The binder covers a largely helical, mixed patch on a nucleotidyltransferase domain-containing protein from *Desulfosarcina ovata*, where tryptophans, tyrosines and leucines sit among many lysines and arginines. No affinity has been measured for any of this: structures and outcomes alike are computed predictions.

Target: MSHLDQNSRNEPFDISVWQRTNEKKRQEREWQRLKVYDRTWEAIDRLKERYPFDAVYFFGSLTKPYKFFGSSDIDIGIEGLNKYLHYRFISDLTGLLKREIDVVRLEDCPFAGTIRKWGVQWKRRK

The binder is a nanobody, numbered sequentially along the chain shown.

Starting binder: QVQLQESGGGLVQAGDSLRLSCAASGRTSSINIMGWFRQAPGKEREFVAASGVFNIYGDSVKGRFTISRNNAKNTVYLQMNSLKPEDTAVYYCVASESYLYGRLMNPENVDYWGQGTQVTVSS

Predicted starting complex, target first:
């Protein structure tokens, strides 16, 4: 009698396999966060020559370990850029990153202090 | 330019804890990221952890190892808990002048290497 075959066909869900698979996926998303972070940093490097600004900060999920997903926006605070260049800067940055970005002018942002304190400031390479 | 000196390695039993330290000297103002790689016998160098603006961890050590940094002393620490025989390796302190984290995962992008400290975990 094939009772053993029926048991193998109806094996209960193994929570430990599911946990290990989800941990691998979580780690893979973290590696993608770091790749996107590096690409974003490099994109600002390219744009600094055309867009004079005083400061750029990364914030939101891009800067938070394990909180960045494939659908996540890139959140950027910019200070000291001429307001008439704002949308051109967004357009060029979006073209480099091929991803949804949200750029706020810190001069107009009610949470600018939080961004300056907890965000990651882009720095010119020496 | 920059010298890295590891300490704290040794022989321990599976399940034990060990704390590694690494002090940087020389032109340390150019260092933005410090961290650890390891190399087990017969294996490639493996990223373990790095600390800068973020703390990041390799797959095999996440949840068991904790990296920390004392910027005033230019020192990075690796607290290793729940050690396994698979953690047996030479642990290298590393440092980078780059602000880029993903690039640090590749040992070819590391600017400075320590001489290494042996960690042996017996079963």
């Amino acid at each position: 009698m094939s009772h053993l075959d029926q048991n193998s066909r109806n094996e209960p869900f193994d929570i430990s396999v599911w946990q290990r698979t989800n941990e691998k996926k979580r780690q893979e998303r973290e590696w993608q966060r770091l790749k996107v972070y590096d690409r974003t940093w490099e994109a600002i490097d390219r744009l600094k020559e055309r867009y004079p600004f005083d400061a750029v900060y990364f914030f939101g999920s891009l800067t938070k370990p394990y909180k960045f997903f494939g659908s996540s926006d890139i959140d950027i605070g910019i200070e000291g850029l001429n307001k008439y260049l704002h949308y051109r800067f967004i357009s060029d940055l979006t073209g480099l990153l091929k991803r949804e970005i949200d750029v706020v002018r810190l001069e107009d942002c009610p949470f600018a202090g939080t961004i300056r304190k907890w965000g990651v400031q882009w720095k010119r390479r020496k | 330019q920059v010298q890295l000196q590891e300490s704290g390695g040794g022989l321990v039993q599976a399940g034990d804890s060990l704390r590694l330290s690494c002090a940087a000297s020389g032109r340390t103002s150019s260092i933005n990221i410090m961290g650890w790689f390891r190399q087990a016998p017969g294996k490639e160098r493996e990223f373990v952890a790095a600390s800068g603006v973020f703390n990041i961890y390799g797959d095999s050590v996440k949840g068991r190892f904790t990296i920390s940094r004392n910027n005033a002393k230019n020192t990075v620490y690796l607290q290793m808990n729940s050690l396994k025989p698979e953690d047996t390796a030479v642990y290298y302190c590393v440092a980078s002048e780059s602000y880029l984290y993903g690039r640090l995962m590749n040992p070819e992008n590391v600017d400075y290497w320590g001489q290494g400290t042996q960690v042996t975990v017996s079963s």

In the starting model, CDR2 and CDR3 do nearly all the work. In CDR2, the binder's Val53 and Phe54 meet the target's Val120, Phe54 also reaches Tyr37 and Thr63, Ile56 rests on Leu34, and Asp59 touches Gln27. In CDR3, the binder's Tyr99 and Leu100 cover the target's Trp41, Tyr101 lies against Tyr37, and Met105 meets Trp31. The backbones of binder residues 101, 102 and 103 all hydrogen-bond to the target's Asp38. This design is the first reference; each step below is compared with the reference of the moment.

Step 1 makes four substitutions, V53A/D59E in CDR2 and Y101F/G102M in CDR3. In silico, the variant's affinity improves plainly over the reference. Ala53 still touches the target's Val120, Glu59 still touches Gln27, and Phe101 keeps both Tyr37 and the backbone bond to Asp38. The clearest change is at 102: glycine has no side chain to offer, while Met102 lies against Leu34, Lys35 and Asp38 and keeps its backbone bond. That added apolar contact probably helps, though the four substitutions are not separated. All four carry forward in the new reference.

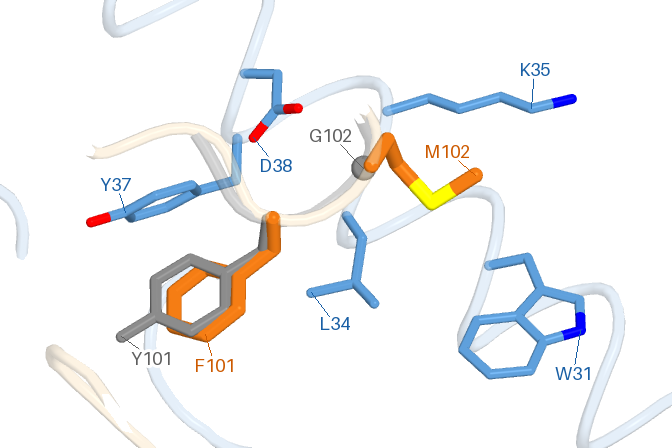
Close-up of G102M and Y101F near the target's Trp31, Leu34, Lys35, Tyr37 and Asp38, with the old side chains gray, the new ones orange and the target blue. The close-ups each come from a single predicted structure, whose polar contacts are dashed; the description keeps to bonds found in a majority of the models.

Step 2 pairs I56E in CDR2 with R103G in CDR3. Status of I56E/R103G: predicted affinity falls far below the reference. In the reference, the binder's Ile56 sits on the target's Leu34, and Arg103 gives a backbone hydrogen bond to Asp38. The variant yields no pose that can be trusted, so its new contacts are unknown. A likely factor is the charged glutamate, a poor partner for an apolar leucine. The reference stays.

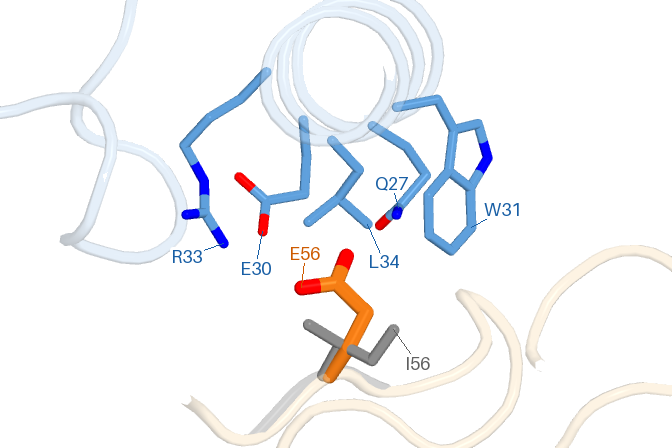
Close-up of I56E, laid onto the earlier design's pose, with the target's Gln27, Glu30, Trp31, Arg33 and Leu34.

Step 3 tries E59A in CDR2 with M105K in CDR3. Here's what E59A/M105K is predicted to do to this binder: it lowers affinity. Ala59 still touches the target's Gln27 and Lys105 still meets Trp31. Nearby, the binder's Phe47 and Met102 gain contact with Trp31, and Tyr57 gains a backbone hydrogen bond to Gln27, while Arg103 loses its own to Asp38. The contact list alone doesn't explain the drop; losing Glu59's negative charge beside a lysine- and arginine-rich surface may contribute. The reference is unchanged.

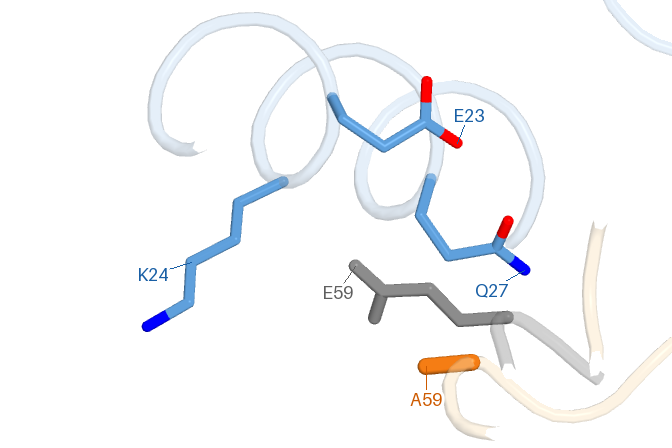
Close-up of E59A with the target's Glu23, Lys24 and Gln27.

Step 4 combines two CDR3 substitutions, F101Y/R103K. The variant, modelled in complex with the target, is seemingly no different as a binder. Tyr101 keeps the contact with the target's Tyr37 and the backbone bond to Asp38, and adds Leu34. Lys103 loses the backbone bond that Arg103 makes to Asp38, and its positive charge lies near the target's Arg125. The gain and the loss may simply offset each other. Neither substitution is carried forward.

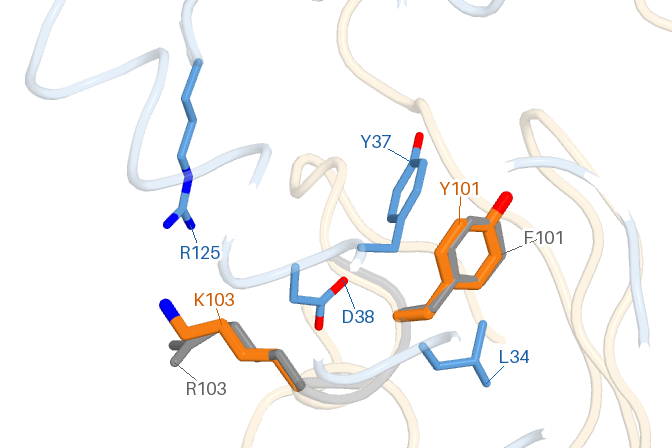
Close-up of F101Y and R103K with the target's Leu34, Tyr37, Asp38 and Arg125.

Step 5 joins I56V in CDR2 to F101Y in CDR3, this time with Arg103 left alone. In silico, the I56V/F101Y variant's affinity is plainly better than the reference's. Ile56 touches only the target's Leu34; Val56 touches Leu34 and Trp31. Tyr101 again adds Leu34 while keeping Tyr37 and the backbone bond to Asp38. The extra apolar contact plausibly helps, but how the credit divides between the two is open. Both carry forward, so the new reference has Ala53, Val56, Glu59, Tyr101 and Met102.

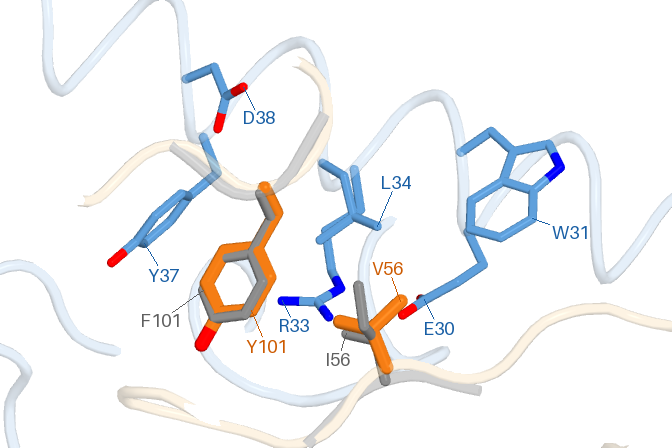
Close-up of F101Y and I56V with the target's Glu30, Trp31, Arg33, Leu34, Tyr37 and Asp38.

Step 6 makes S98T/M105F, both in CDR3. Status of S98T/M105F: predicted affinity is diminished versus the reference. Residue 98 only grazes the target's Arg125 before and after. Phe105 keeps Met105's contact with Trp31 and adds Leu34, yet Val56 loses Trp31 and Arg103 loses its backbone bond to Asp38. The bulkier ring perhaps crowds its neighbors, so a local gain is paid for elsewhere. The reference stays.

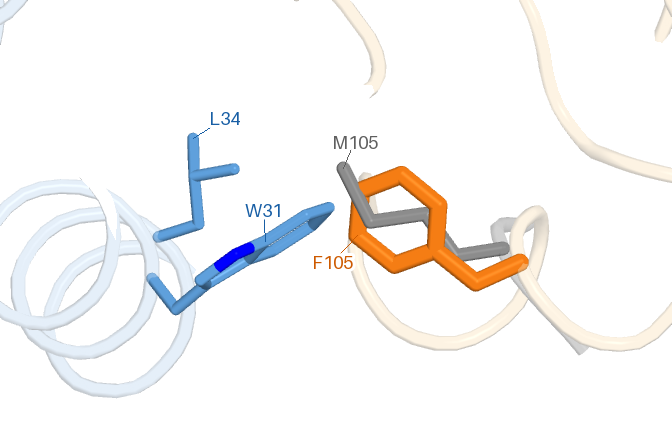
Close-up of M105F with the target's Trp31 and Leu34.

Step 7 changes three CDR2 positions and one in CDR3: N55D/Y57T/E59I/L100I. Here's what the set is predicted to do to this binder: it lowers affinity, and by a wide margin. Ile100 keeps Leu100's contacts with the target's Asp38, Trp41 and Glu42. In CDR2, Ile59 loses Gln27, and positions 55 and 57 give up the slight contacts they had. Val56 also loses Trp31, Tyr99 loses Lys123, and Arg103 loses its backbone bond to Asp38. New contacts, including a hydrogen bond from the binder's Lys62 to Tyr66, don't make up for this. The weakened CDR2 is the likelier cause, though no single substitution can be blamed. The reference is unchanged.

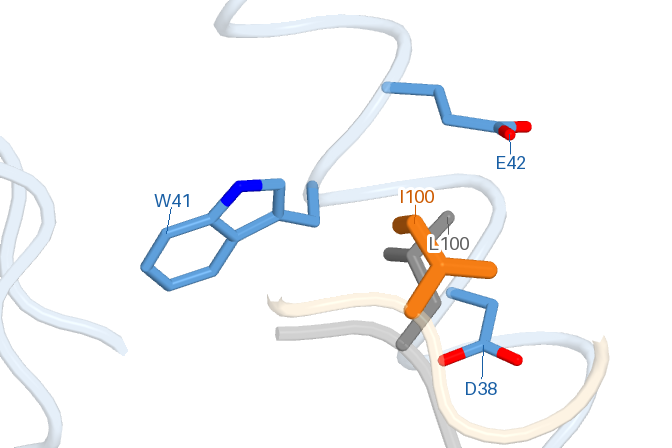
Close-up of L100I with the target's Asp38, Trp41 and Glu42.

Step 8 alters two neighbors in CDR3, L100F/Y101L. The variant, modelled in complex with the target, is seemingly a much weaker binder. In the reference, Leu100 covers the target's Asp38, Trp41 and Glu42, while Tyr101 rests on Leu34 and Tyr37. The model can't place the variant reliably. One plausible reason is that leucine at 101 lacks the aromatic ring that faces Tyr37. Nothing carries forward.

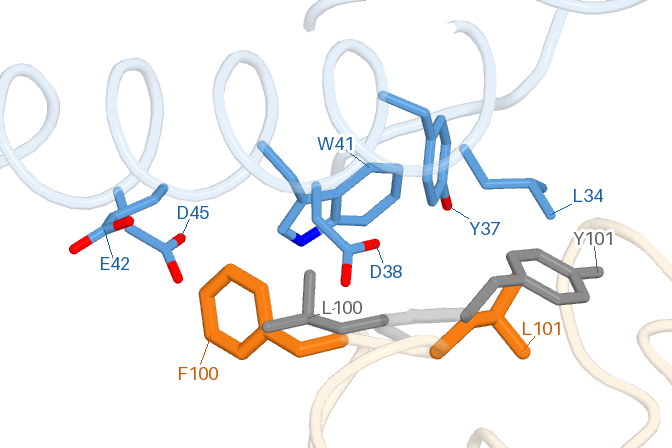
Close-up of L100F and Y101L with the target's Leu34, Tyr37, Asp38, Trp41, Glu42 and Asp45.

Step 9 makes F54K/V56G in CDR2 and Y101V/R103F in CDR3. In silico, the variant's affinity declines sharply relative to the reference. Phe54 is by now a broad anchor, touching the target's Arg33, Leu34, Tyr37, Thr63 and Pro65, and Val56 covers Trp31 and Leu34. No dependable pose emerges for the variant. Three of the four substitutions strip away apolar or aromatic surface, which probably matters, but their shares can't be told apart. The reference stays.

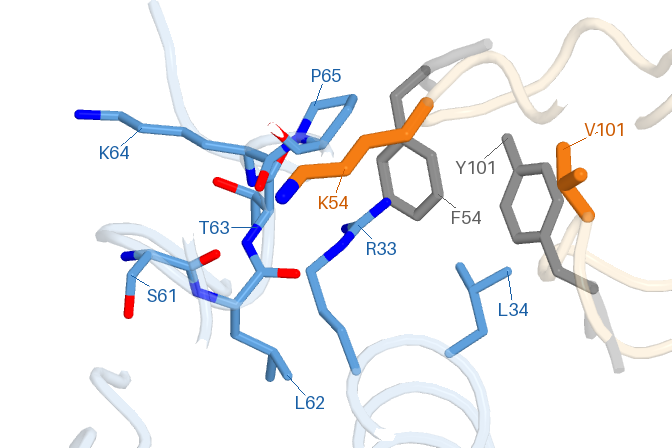
Close-up of F54K and Y101V, laid onto the earlier design's pose, with the target's Arg33, Leu34, Ser61, Leu62, Thr63, Lys64 and Pro65.

Step 10 puts S29W in CDR1 together with L100A/Y101N/R103K in CDR3. Status of S29W/L100A/Y101N/R103K: predicted affinity drops far below the reference. Ser29 merely brushes the target's Lys126, whereas Leu100 and Tyr101 are central contacts on Trp41 and Tyr37. The predicted placement is again too uncertain to read. Alanine and asparagine probably leave too little apolar surface there. The reference is unchanged.

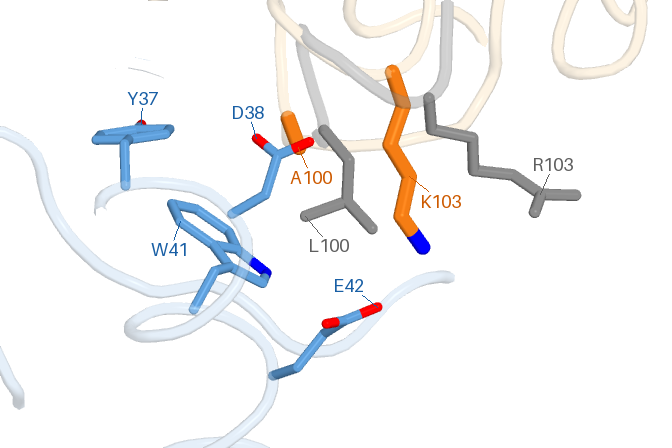
Close-up of L100A and R103K, laid onto the earlier design's pose, with the target's Tyr37, Asp38, Trp41 and Glu42.

Step 11 pairs F54E in CDR2 with Y99Q in CDR3. Here's what F54E/Y99Q is predicted to do to this binder: it lowers affinity severely. Phe54 holds its five-residue contact, and Tyr99 meets the target's Trp41 and Lys123. With both replaced, the model finds no trustworthy arrangement. Each substitution trades an aromatic ring for a polar chain, a likely loss on this surface. The reference stays.

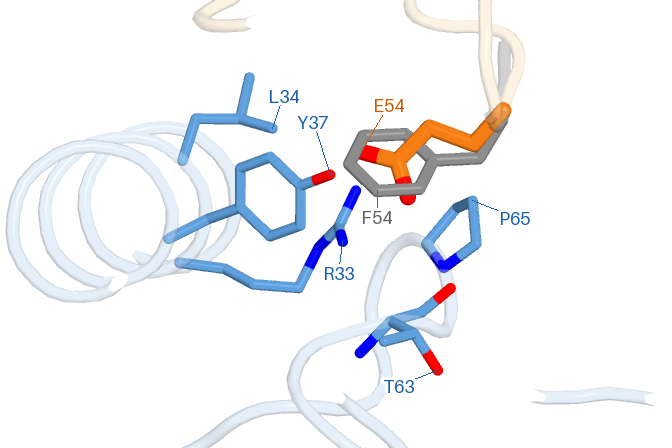
Close-up of F54E, laid onto the earlier design's pose, with the target's Arg33, Leu34, Tyr37, Thr63 and Pro65.

Step 12 combines G58S in CDR2 with Y101T in CDR3. The variant, modelled in complex with the target, is seemingly a far weaker binder. Gly58 has only a marginal contact with the target's Trp31, while Tyr101 covers Leu34 and Tyr37. The variant's pose is unreliable. Threonine is small and has no ring, so losing Tyr101 is the likelier cause, though G58S isn't cleared. Neither is kept.

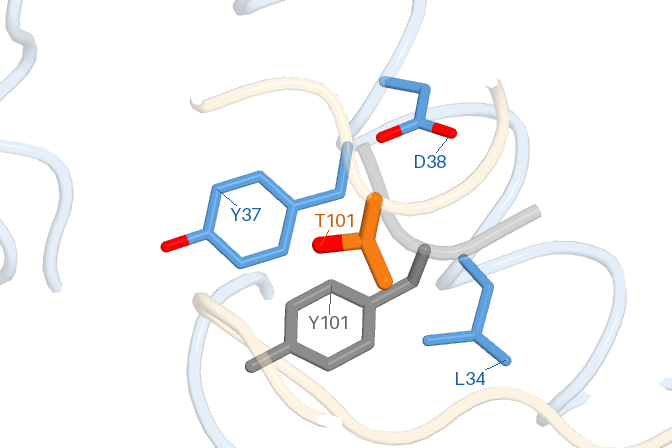
Close-up of Y101T with the target's Leu34, Tyr37 and Asp38.

Step 13 makes M102R/M105L in CDR3. In silico, the variant's affinity is much reduced relative to the reference. Arg102 keeps the backbone bond to the target's Asp38 and gains a salt bridge with Glu42, but gives up Met102's contacts with Leu34 and Lys35. Leu105 still meets Trp31. Phe54 loses Pro65, and Arg103 loses its backbone bond to Asp38. The new salt bridge apparently doesn't repay the lost apolar contact. The reference stays.

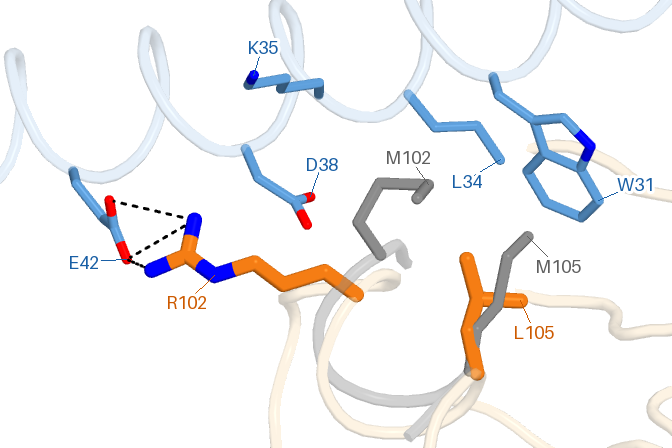
Close-up of M102R and M105L with the target's Trp31, Leu34, Lys35, Asp38 and Glu42.

Step 14 tries G58L in CDR2 with Y99R in CDR3. Status of G58L/Y99R: predicted affinity is diminished versus the reference. Leu58 only skims the target's Gln27. Arg99 keeps Trp41 but loses Lys123, and Phe54 loses Pro65. Glu59 gains contact with Glu23 and a salt bridge with Arg26, without rescuing the result. Placing a positive charge at 99, near the target's lysine and arginines, is a plausible cost. The reference is unchanged.

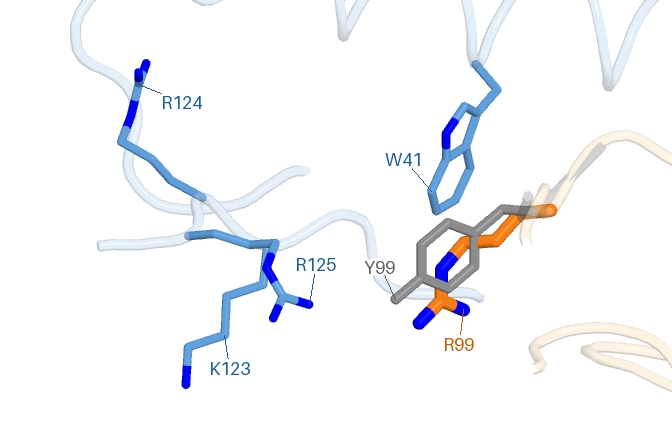
Close-up of Y99R with the target's Trp41, Lys123, Arg124 and Arg125.

Step 15 pairs V56M in CDR2 with Y99L in CDR3. Here's what V56M/Y99L is predicted to do to this binder: it lowers affinity greatly. Val56 covers the target's Trp31 and Leu34, and Tyr99 covers Trp41 and Lys123. No clear pose survives the pair. Both newcomers are apolar, so polarity isn't the issue; the missing ring at 99 may be. The reference stays.

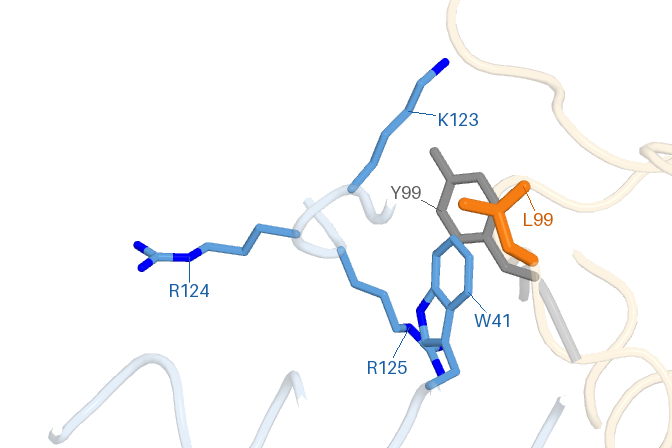
Close-up of Y99L with the target's Trp41, Lys123, Arg124 and Arg125.

Step 16 makes four CDR3 substitutions, L100F/Y101F/R103S/D111N. The variant, modelled in complex with the target, is seemingly a far weaker binder. Phe100 keeps all of Leu100's contacts and adds Arg125. Phe101 keeps Tyr37 and the backbone bond to Asp38 but loses Leu34. Ser103 loses its backbone bond to Asp38, and Asn111 drops a faint contact with Arg125. These modest losses don't fully explain so large a fall; removing Asp111's negative charge near Arg125 may add to it. The reference is unchanged.

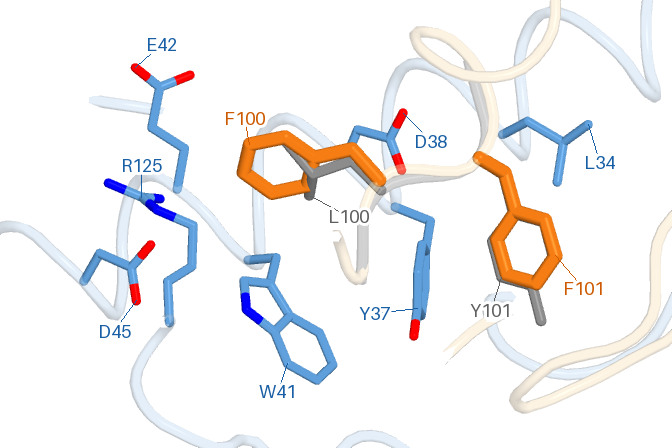
Close-up of L100F and Y101F with the target's Leu34, Tyr37, Asp38, Trp41, Glu42, Asp45 and Arg125.

The best design overall is therefore the one from step 5, which differs from the start by V53A, I56V, D59E and G102M.

Final binder: QVQLQESGGGLVQAGDSLRLSCAASGRTSSINIMGWFRQAPGKEREFVAASGAFNVYGESVKGRFTISRNNAKNTVYLQMNSLKPEDTAVYYCVASESYLYMRLMNPENVDYWGQGTQVTVSS

Its predicted affinity is far better than the starting design's, and its modelled interface is confident. Beyond the contacts already described, the binder's Glu97 forms a salt bridge with the target's Arg125, and Lys62 forms one with Glu23.

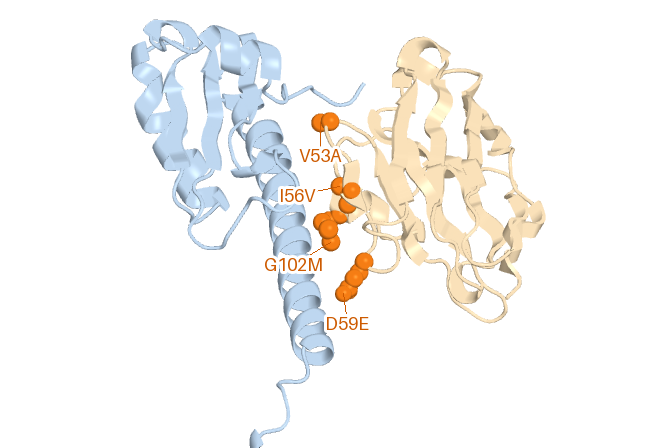
The whole final complex, target pale blue and binder pale orange, with the side chains that differ from the start shown as orange spheres.

What the predictions favor on this target is an apolar and aromatic core with acidic groups around it. Position 101 wants an aromatic ring against Tyr37: tyrosine and phenylalanine both appear in good designs, while every variant with leucine, valine, asparagine or threonine there falls far, always in company with other changes. Phe54 and Tyr99 also look best left aromatic, and charged or polar replacements are the ones to avoid, with the same caveat.

Position 56 favors a compact branched apolar residue, valine or isoleucine, facing Leu34. Position 102 favors methionine over arginine, even though arginine finds a salt bridge. Leu100 is best kept; isoleucine and phenylalanine preserve its contacts, but only within variants that fail. Met105 is also safest as it is, since lysine, phenylalanine and leucine all come with losses.

Around this core, an acid at 59 suits the basic surroundings, and Glu97 pairs with Arg125. Added positive charge finds little welcome. Finally, the backbone bonds to Asp38 are worth protecting, though the one at 103 can go without a predicted penalty, as step 4 shows. Because nearly every step changes several residues at once, these are leanings to test singly, not settled rules.